# Side-chain swaps in a minibinder for a bacterial glyoxalase-family protein

The target is a bacterial glyoxalase/bleomycin resistance protein/dioxygenase.

Target sequence: MLAILGIDHLVFRTTDLPAMLAFYRGVLGCVIERELPEEGLTQLRAGNALIDIVTCDSPLGRLGGGPPQQDGRNVDHICLLIEAMEEQTLLDYLNEQGITTEGFAKRYGAQGFGRSLYINDPEGNVVELKLAKGEP

Starting binder sequence: GLLTDAELDALIREFREKALETGVLYAFAEGMLERFGRRMTPRMKRRFRRAVRRVHREAQRQARARQRARRQARAQGIDPDDNRI

The two are predicted to dock like this:
Amino acid sequence: MLAILGIDHLVFRTTDLPAMLAFYRGVLGCVIERELPEEGLTQLRAGNALIDIVTCDSPLGRLGGGPPQQDGRNVDHICLLIEAMEEQTLLDYLNEQGITTEGFAKRYGAQGFGRSLYINDPEGNVVELKLAKGEP
Amino acid sequence: GLLTDAELDALIREFREKALETGVLYAFAEGMLERFGRRMTPRMKRRFRRAVRRVHREAQRQARARQRARRQARAQGIDPDDNRI
């Protein structure tokens, strides 16, 4: 019987790598862990997982066919668990970084109920940012 | 070669459409400047950055309006967002 330990990584495809990096690295603080530019791959560290970005016009990206489509997306969103912080501090930060959101709501996830908000990345993928329960 | 005025106008329109659709402003702007900045004069860059700030304010107004509508709907018991993952 298989015992799944978690999501190891996910892979986004993009036609605008600079924008995607400005978002995941610049806004969200995911550090580049590995790059294979000749294959079109950039791997970003997101806690215990990686967020991979593959350029569509590259050896790896061409395996996935054409550019991402805006309609009919199979993945509704991803959720990133982030270290506890004040809700207004996150809202102010996102505004300063030019990211709009409709604000927080109560949502259920792997750590139970908590406060989270939705944003989009440059490809239109929905990213939920969920606050971890804080410990002093 | 440098961009024409029509090409800059088209880039600004594309930026506005994507930015309002996603709510992502400065990341898109950075991406466009990376791809096209060498084809822009300093005046064109200033015009583009001014447009970015203008669109950012527009996006903020839309987001605040949607948030007010959601609060009103929740008070009436019809907001679906409380149960989303």

All structures and binding outcomes here are computed, and none has been checked by experiment.

## The first helix, its loop and the third helix

Trial 1 makes two swaps, V24A and R70K, in the starting binder, the initial baseline. Loop residue V24 rests against target I99, N120 and D121, while R70 in helix 3 lies against target E102 and hydrogen-bonds to its backbone. Predicted binding shows a loss relative to the baseline. The variant cannot be placed reliably on the target, and neither swap can be blamed alone.

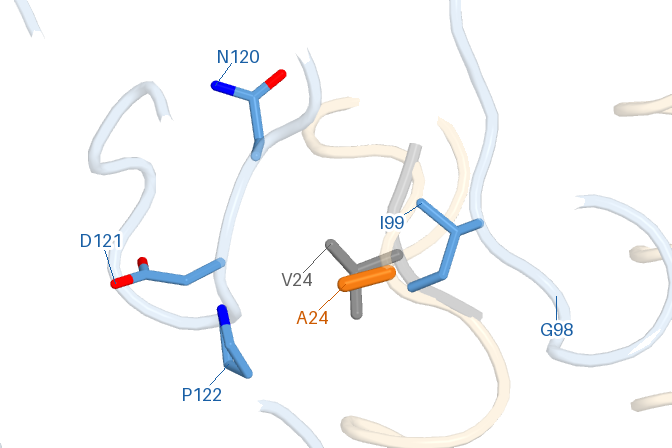
V24A beside target G98, I99, N120, D121 and P122, with the old side chain gray, the new one orange and target residues blue. Only one of the repeated predictions is pictured each time, with dashes for its possible hydrogen bonds; the text counts only contacts that most of the models share.

Trial 2 is E21R in helix 1, where the glutamate only grazes target Q70 and N120. With E21R, predicted affinity rises. The arginine lies along target Q70 and hydrogen-bonds to it, probably helped by its longer reach. E21R joins the baseline.

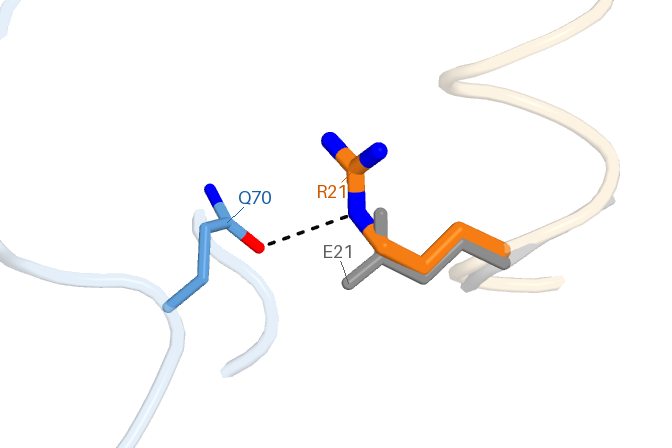
E21R beside target Q70.

Trial 3 is Q67H in helix 3, where the glutamine leans on target E102. After the swap, modeled affinity is lower. The histidine hydrogen-bonds to the E102 backbone, binder R70 and D81 gain contacts with target F104 and A105, and binder R84 loses a salt bridge to target D76. The rigid ring may shift how this end of the binder sits, and Q67 stays.

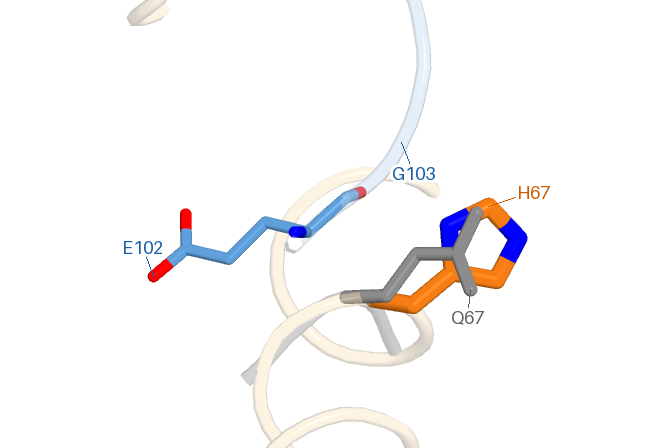
Q67H beside target E102 and G103.

## The start of the second helix and the tail

Trial 4 is A27D in helix 2, where the alanine nestles against A22 and F23 of a target helix. This binder is predicted to fall far short of the baseline. No dependable bound arrangement emerges, plausibly because burying a carboxylate against a nonpolar patch is costly.

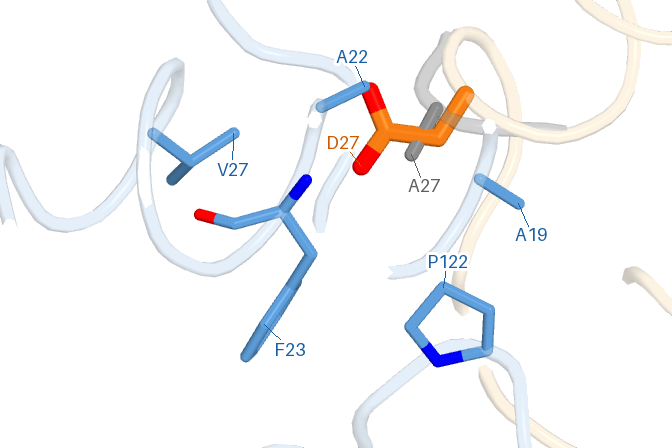
A27D among target A19, A22, F23, V27 and P122.

Trial 5 pairs Y26R in helix 2 with I85L at the tail's end. Y26 covers target Q97 and G98, and the I85 backbone hydrogen-bonds to target H77. The computed result is a large loss in binding, and the model finds no convincing placement. Trading an aromatic face for a flexible charge may be responsible, but the tail swap could contribute.

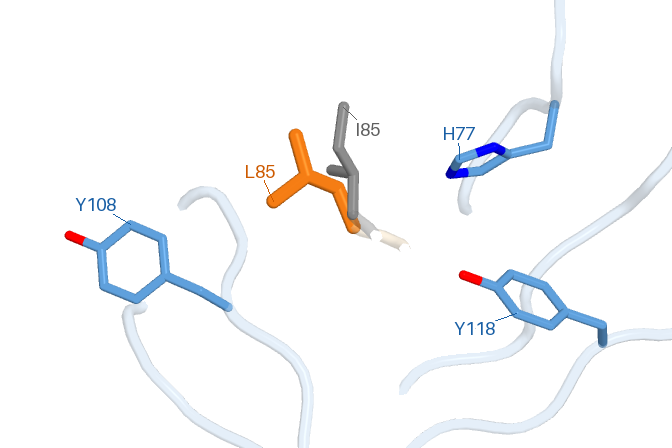
I85L beside target H77, Y108 and Y118.

Trial 6 combines L25V and Y26F in helix 2. L25 touches target G98 and shares a backbone hydrogen bond with it, next to Y26 on target Q97 and G98. With both swaps, predicted affinity rises. V25 keeps the hydrogen bond without the packing, and F26 keeps the ring's contacts, suggesting that the hydroxyl is dispensable. Binder A63 now meets target T100, while binder R84 loses its salt bridge to target D76. Credit cannot be divided, and both swaps join the baseline.

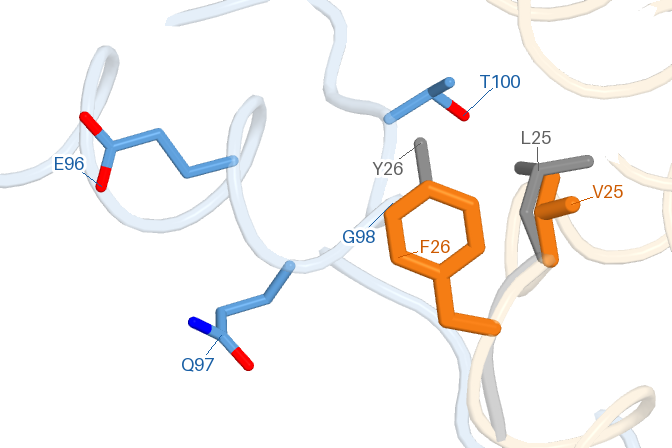
L25V and Y26F beside target E96, Q97, G98 and T100.

Trial 7 is A27M, replacing the methyl group that sits against target A22 and F23. After this swap, expected affinity is far lower, and no reliable complex is modeled. Methionine is nonpolar, so the likely problem is lack of room, which may also have affected aspartate.

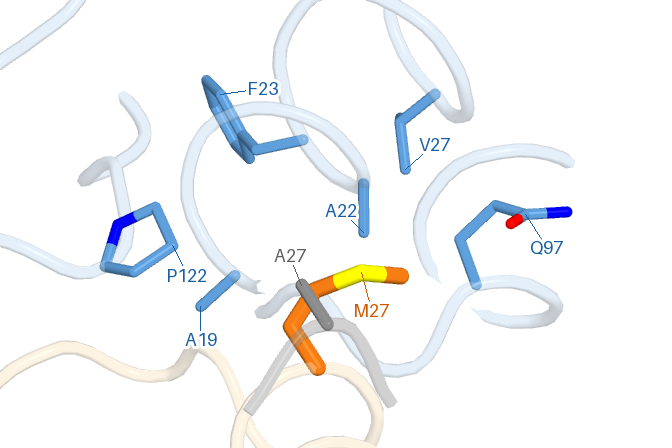
A27M among target A19, A22, F23, V27, Q97 and P122.

Trial 8 is V25N, at the residue whose backbone bonds to that of target G98. The variant is predicted to underperform the baseline. Asparagine keeps the bond and adds packing against G98, so the contacts do not explain the loss. Valine's branched shape may better suit the start of this helix.

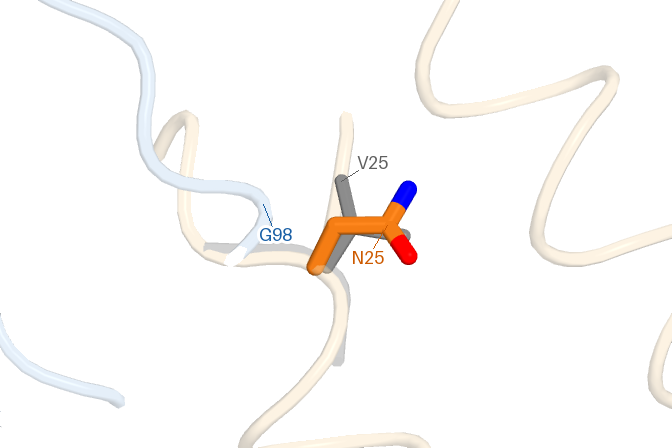
V25N beside target G98.

## The patch around target D16 and P122

Trial 9 is K18R in helix 1, where the lysine has no lasting contact with the target. Computed binding is on a par with the baseline. The arginine only brushes target D16 and P122, apparently too lightly to matter, and binder R70 comes near the like-charged target R107. K18 stays.

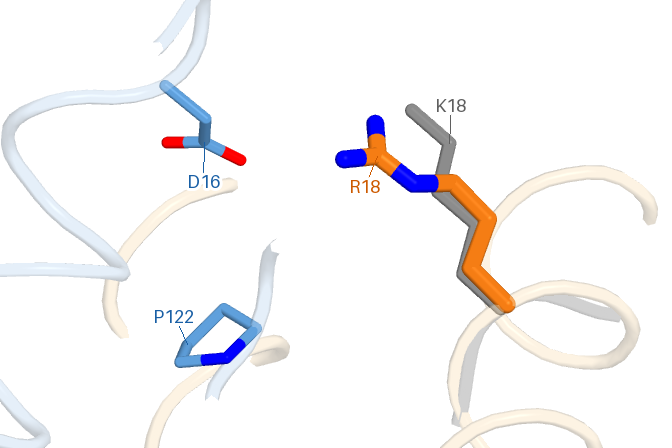
K18R beside target D16 and P122.

Trial 10 is F28N in helix 2, where the ring rests on target P122. With F28N, modeled affinity rises. Asparagine still touches P122, and binder K18 gains a salt bridge to target D16, although binder R70 again nears target R107. The smaller, polar side chain may leave room for that salt bridge to form. F28N joins the baseline.

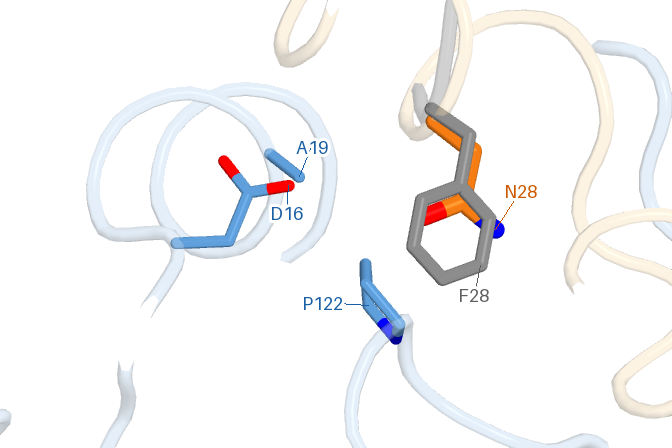
F28N beside target D16, A19 and P122.

## The stretch from target N95 to R107

Trial 11 is Q67S. In this baseline, the glutamine touches target E102 and hydrogen-bonds to the backbone of target T101. After the swap, predicted affinity is about the same. Serine bonds to the E102 backbone instead, and binder R70 is no longer close to target R107. Histidine makes the same bond yet fares worse, so size may matter here. Q67 stays.

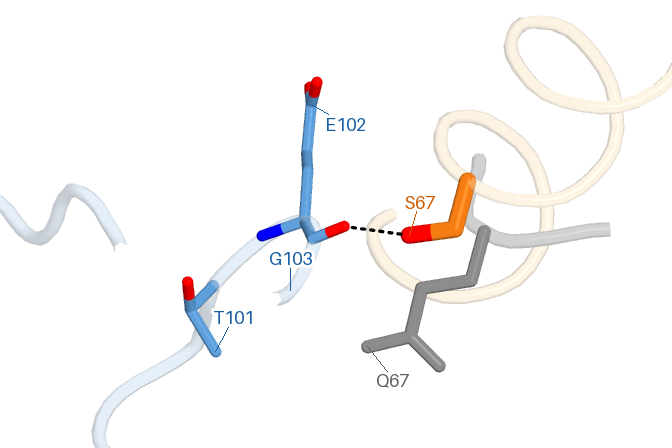
Q67S beside target T101, E102 and G103.

Trial 12 combines E30D in helix 2 with Q60M in helix 3. E30 lies against target A22, and Q60 hydrogen-bonds to target N95. The variant is predicted to perform like the baseline. The shorter D30 scarcely reaches A22, M60 trades the hydrogen bond for packing against target T100, and binder R84 approaches the like-charged target R73. Gains and losses may cancel, and neither swap is kept.

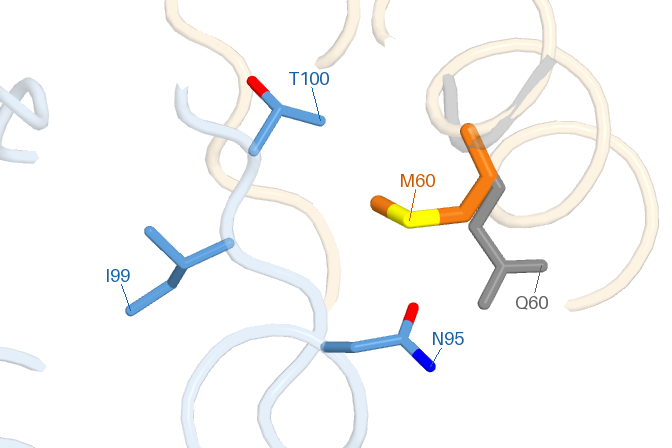
Q60M beside target N95, I99 and T100.

Trial 13 is D81G in the tail loop, where the aspartate skims target A105 and R107. The result for modeled binding is parity with the baseline. Glycine keeps a faint contact with A105, and binder R70 stops packing against target E102. The aspartate seems to contribute little, but it stays.

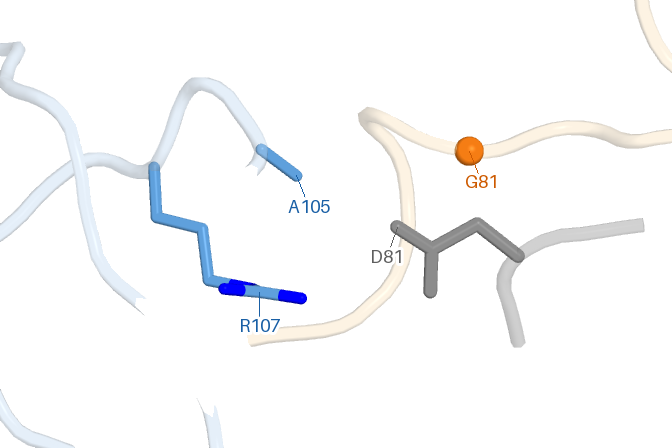
D81G beside target A105 and R107.

Trial 14 is F26G, removing the ring that covers target Q97 and G98. With F26G, predicted affinity falls. Glycine hardly reaches either residue, and binder Q67 loses its bond to target T101, although binder H56 gains contact with target G98. Both the missing flat surface and glycine's tendency to loosen helices could explain this.

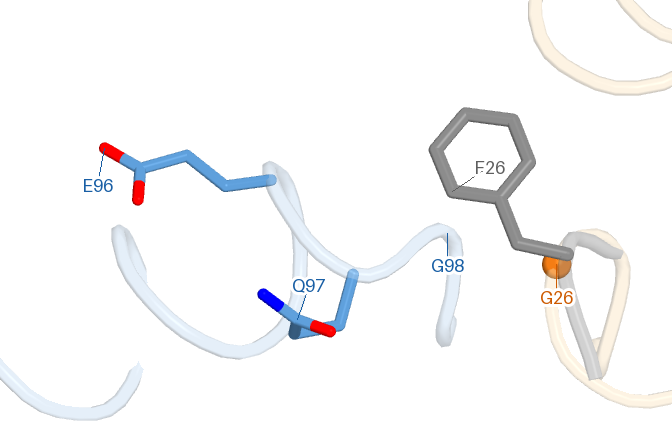
F26G beside target E96, Q97 and G98.

Trial 15 is A63S in helix 3, where the alanine touches target T100. After A63S, expected affinity is essentially unchanged. Serine keeps that contact and hydrogen-bonds to the backbone of target T101, while the binder's I85 backbone gains a bond to target H77. The hydroxyl's new bond may only repay the cost of leaving water. A63 stays.

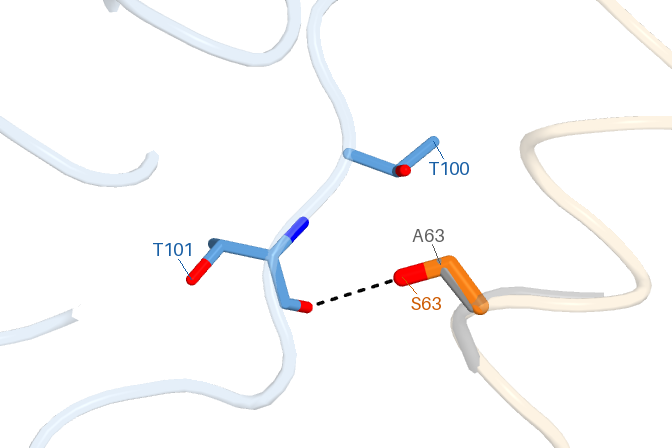
A63S beside target T100 and T101.

## The central loop and its flanking helices

Trial 16 pairs R21S with G23N. R21 touches and hydrogen-bonds to target Q70, and loop residue G23 shares a backbone hydrogen bond with target T100. The variant is predicted to underperform the baseline. S21 loses Q70 and only grazes target N120, while N23 keeps the backbone bond and adds another bond to T100. Binder V24 gains packing with target I99, but binder V25 loses packing with target G98, and binder Q67 lets go of target T101 and E102. Losing the arginine fits trial 2, though replacing the glycine could also strain the loop.

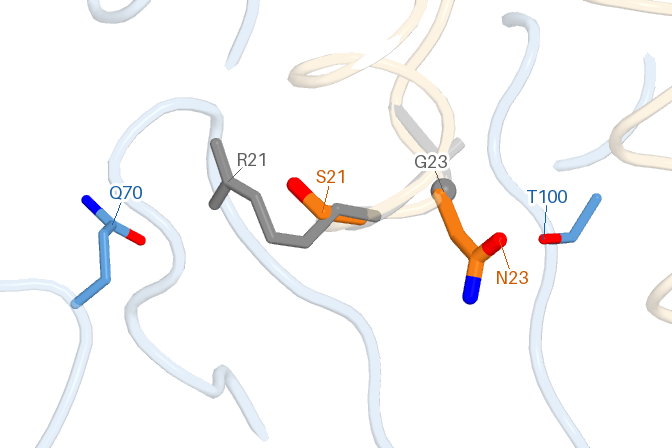
R21S and G23N beside target Q70 and T100.

Trial 17 is A27G, removing the methyl group that meets target A22 and F23. Predicted binding shows a large loss relative to the baseline. Glycine only skims target A19 and A22. Binder V24 shifts from target N120 to I99, binder N28 and Q67 lose their contacts with target P122 and T101, and binder I85 gains a backbone bond to target H77. The methyl probably fills a small hollow and steadies the helix.

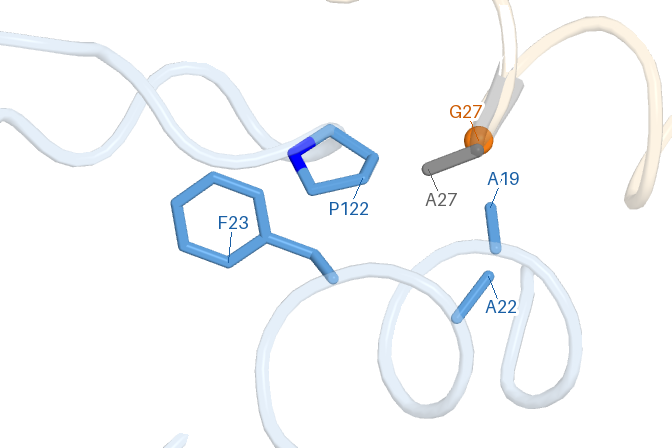
A27G among target A19, A22, F23 and P122.

Trial 18 is V25T, where the valine now both touches target G98 and bonds to its backbone. With V25T, computed affinity stays about where it was. Threonine keeps the bond and loses the packing. It shares valine's branching next to the backbone, which asparagine lacks, so shape may matter more than polarity. V25 stays.

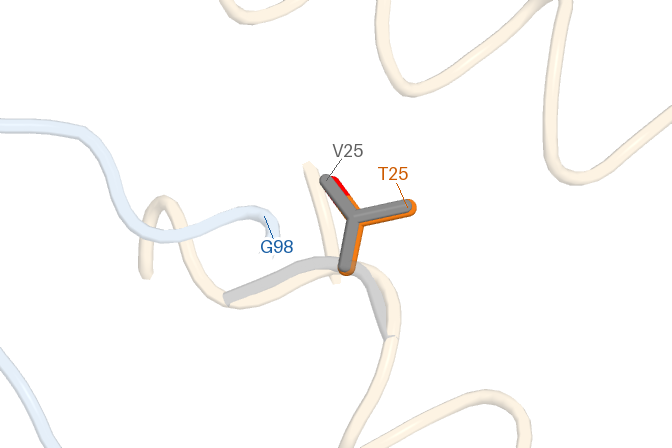
V25T beside target G98.

## The whole interface

The best design in the series carries E21R, L25V, Y26F and F28N. It is predicted to bind far better than the start, and its interface is modeled with confidence.

Final binder sequence: GLLTDAELDALIREFREKALRTGVVFANAEGMLERFGRRMTPRMKRRFRRAVRRVHREAQRQARARQRARRQARAQGIDPDDNRI

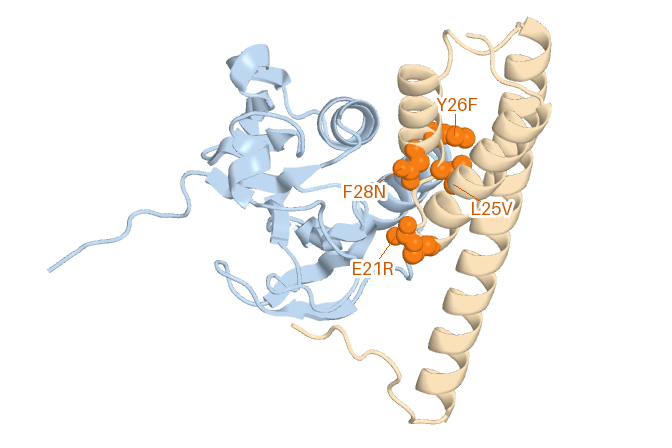
The final complex, with the target pale blue, the binder pale orange and the side chains that differ from the start as orange spheres.

The predictions favor an interface built on binder residues 22 to 28, whose backbone hydrogen-bonds to target N120, T100 and G98. Binder position 27 is the most demanding: alanine suits the surface at target A22 and F23, while charge, bulk or no side chain brings a large predicted loss. Also favored in the binder are an aromatic ring at 26, valine or threonine at 25, arginine at 21 to reach target Q70, and asparagine over phenylalanine at 28, against target P122.

Binder positions 18, 30, 60, 63 and 81 tolerate the swaps tried without a predicted gain, and 67 accepts serine but fares worse with histidine. Binder G23, V24, R70 and I85 change only in losing pairs, so keeping them is prudent, though their separate roles are unresolved. An extra hydrogen bond alone is a poor reason to accept a swap, since several appear here with no gain in predicted affinity.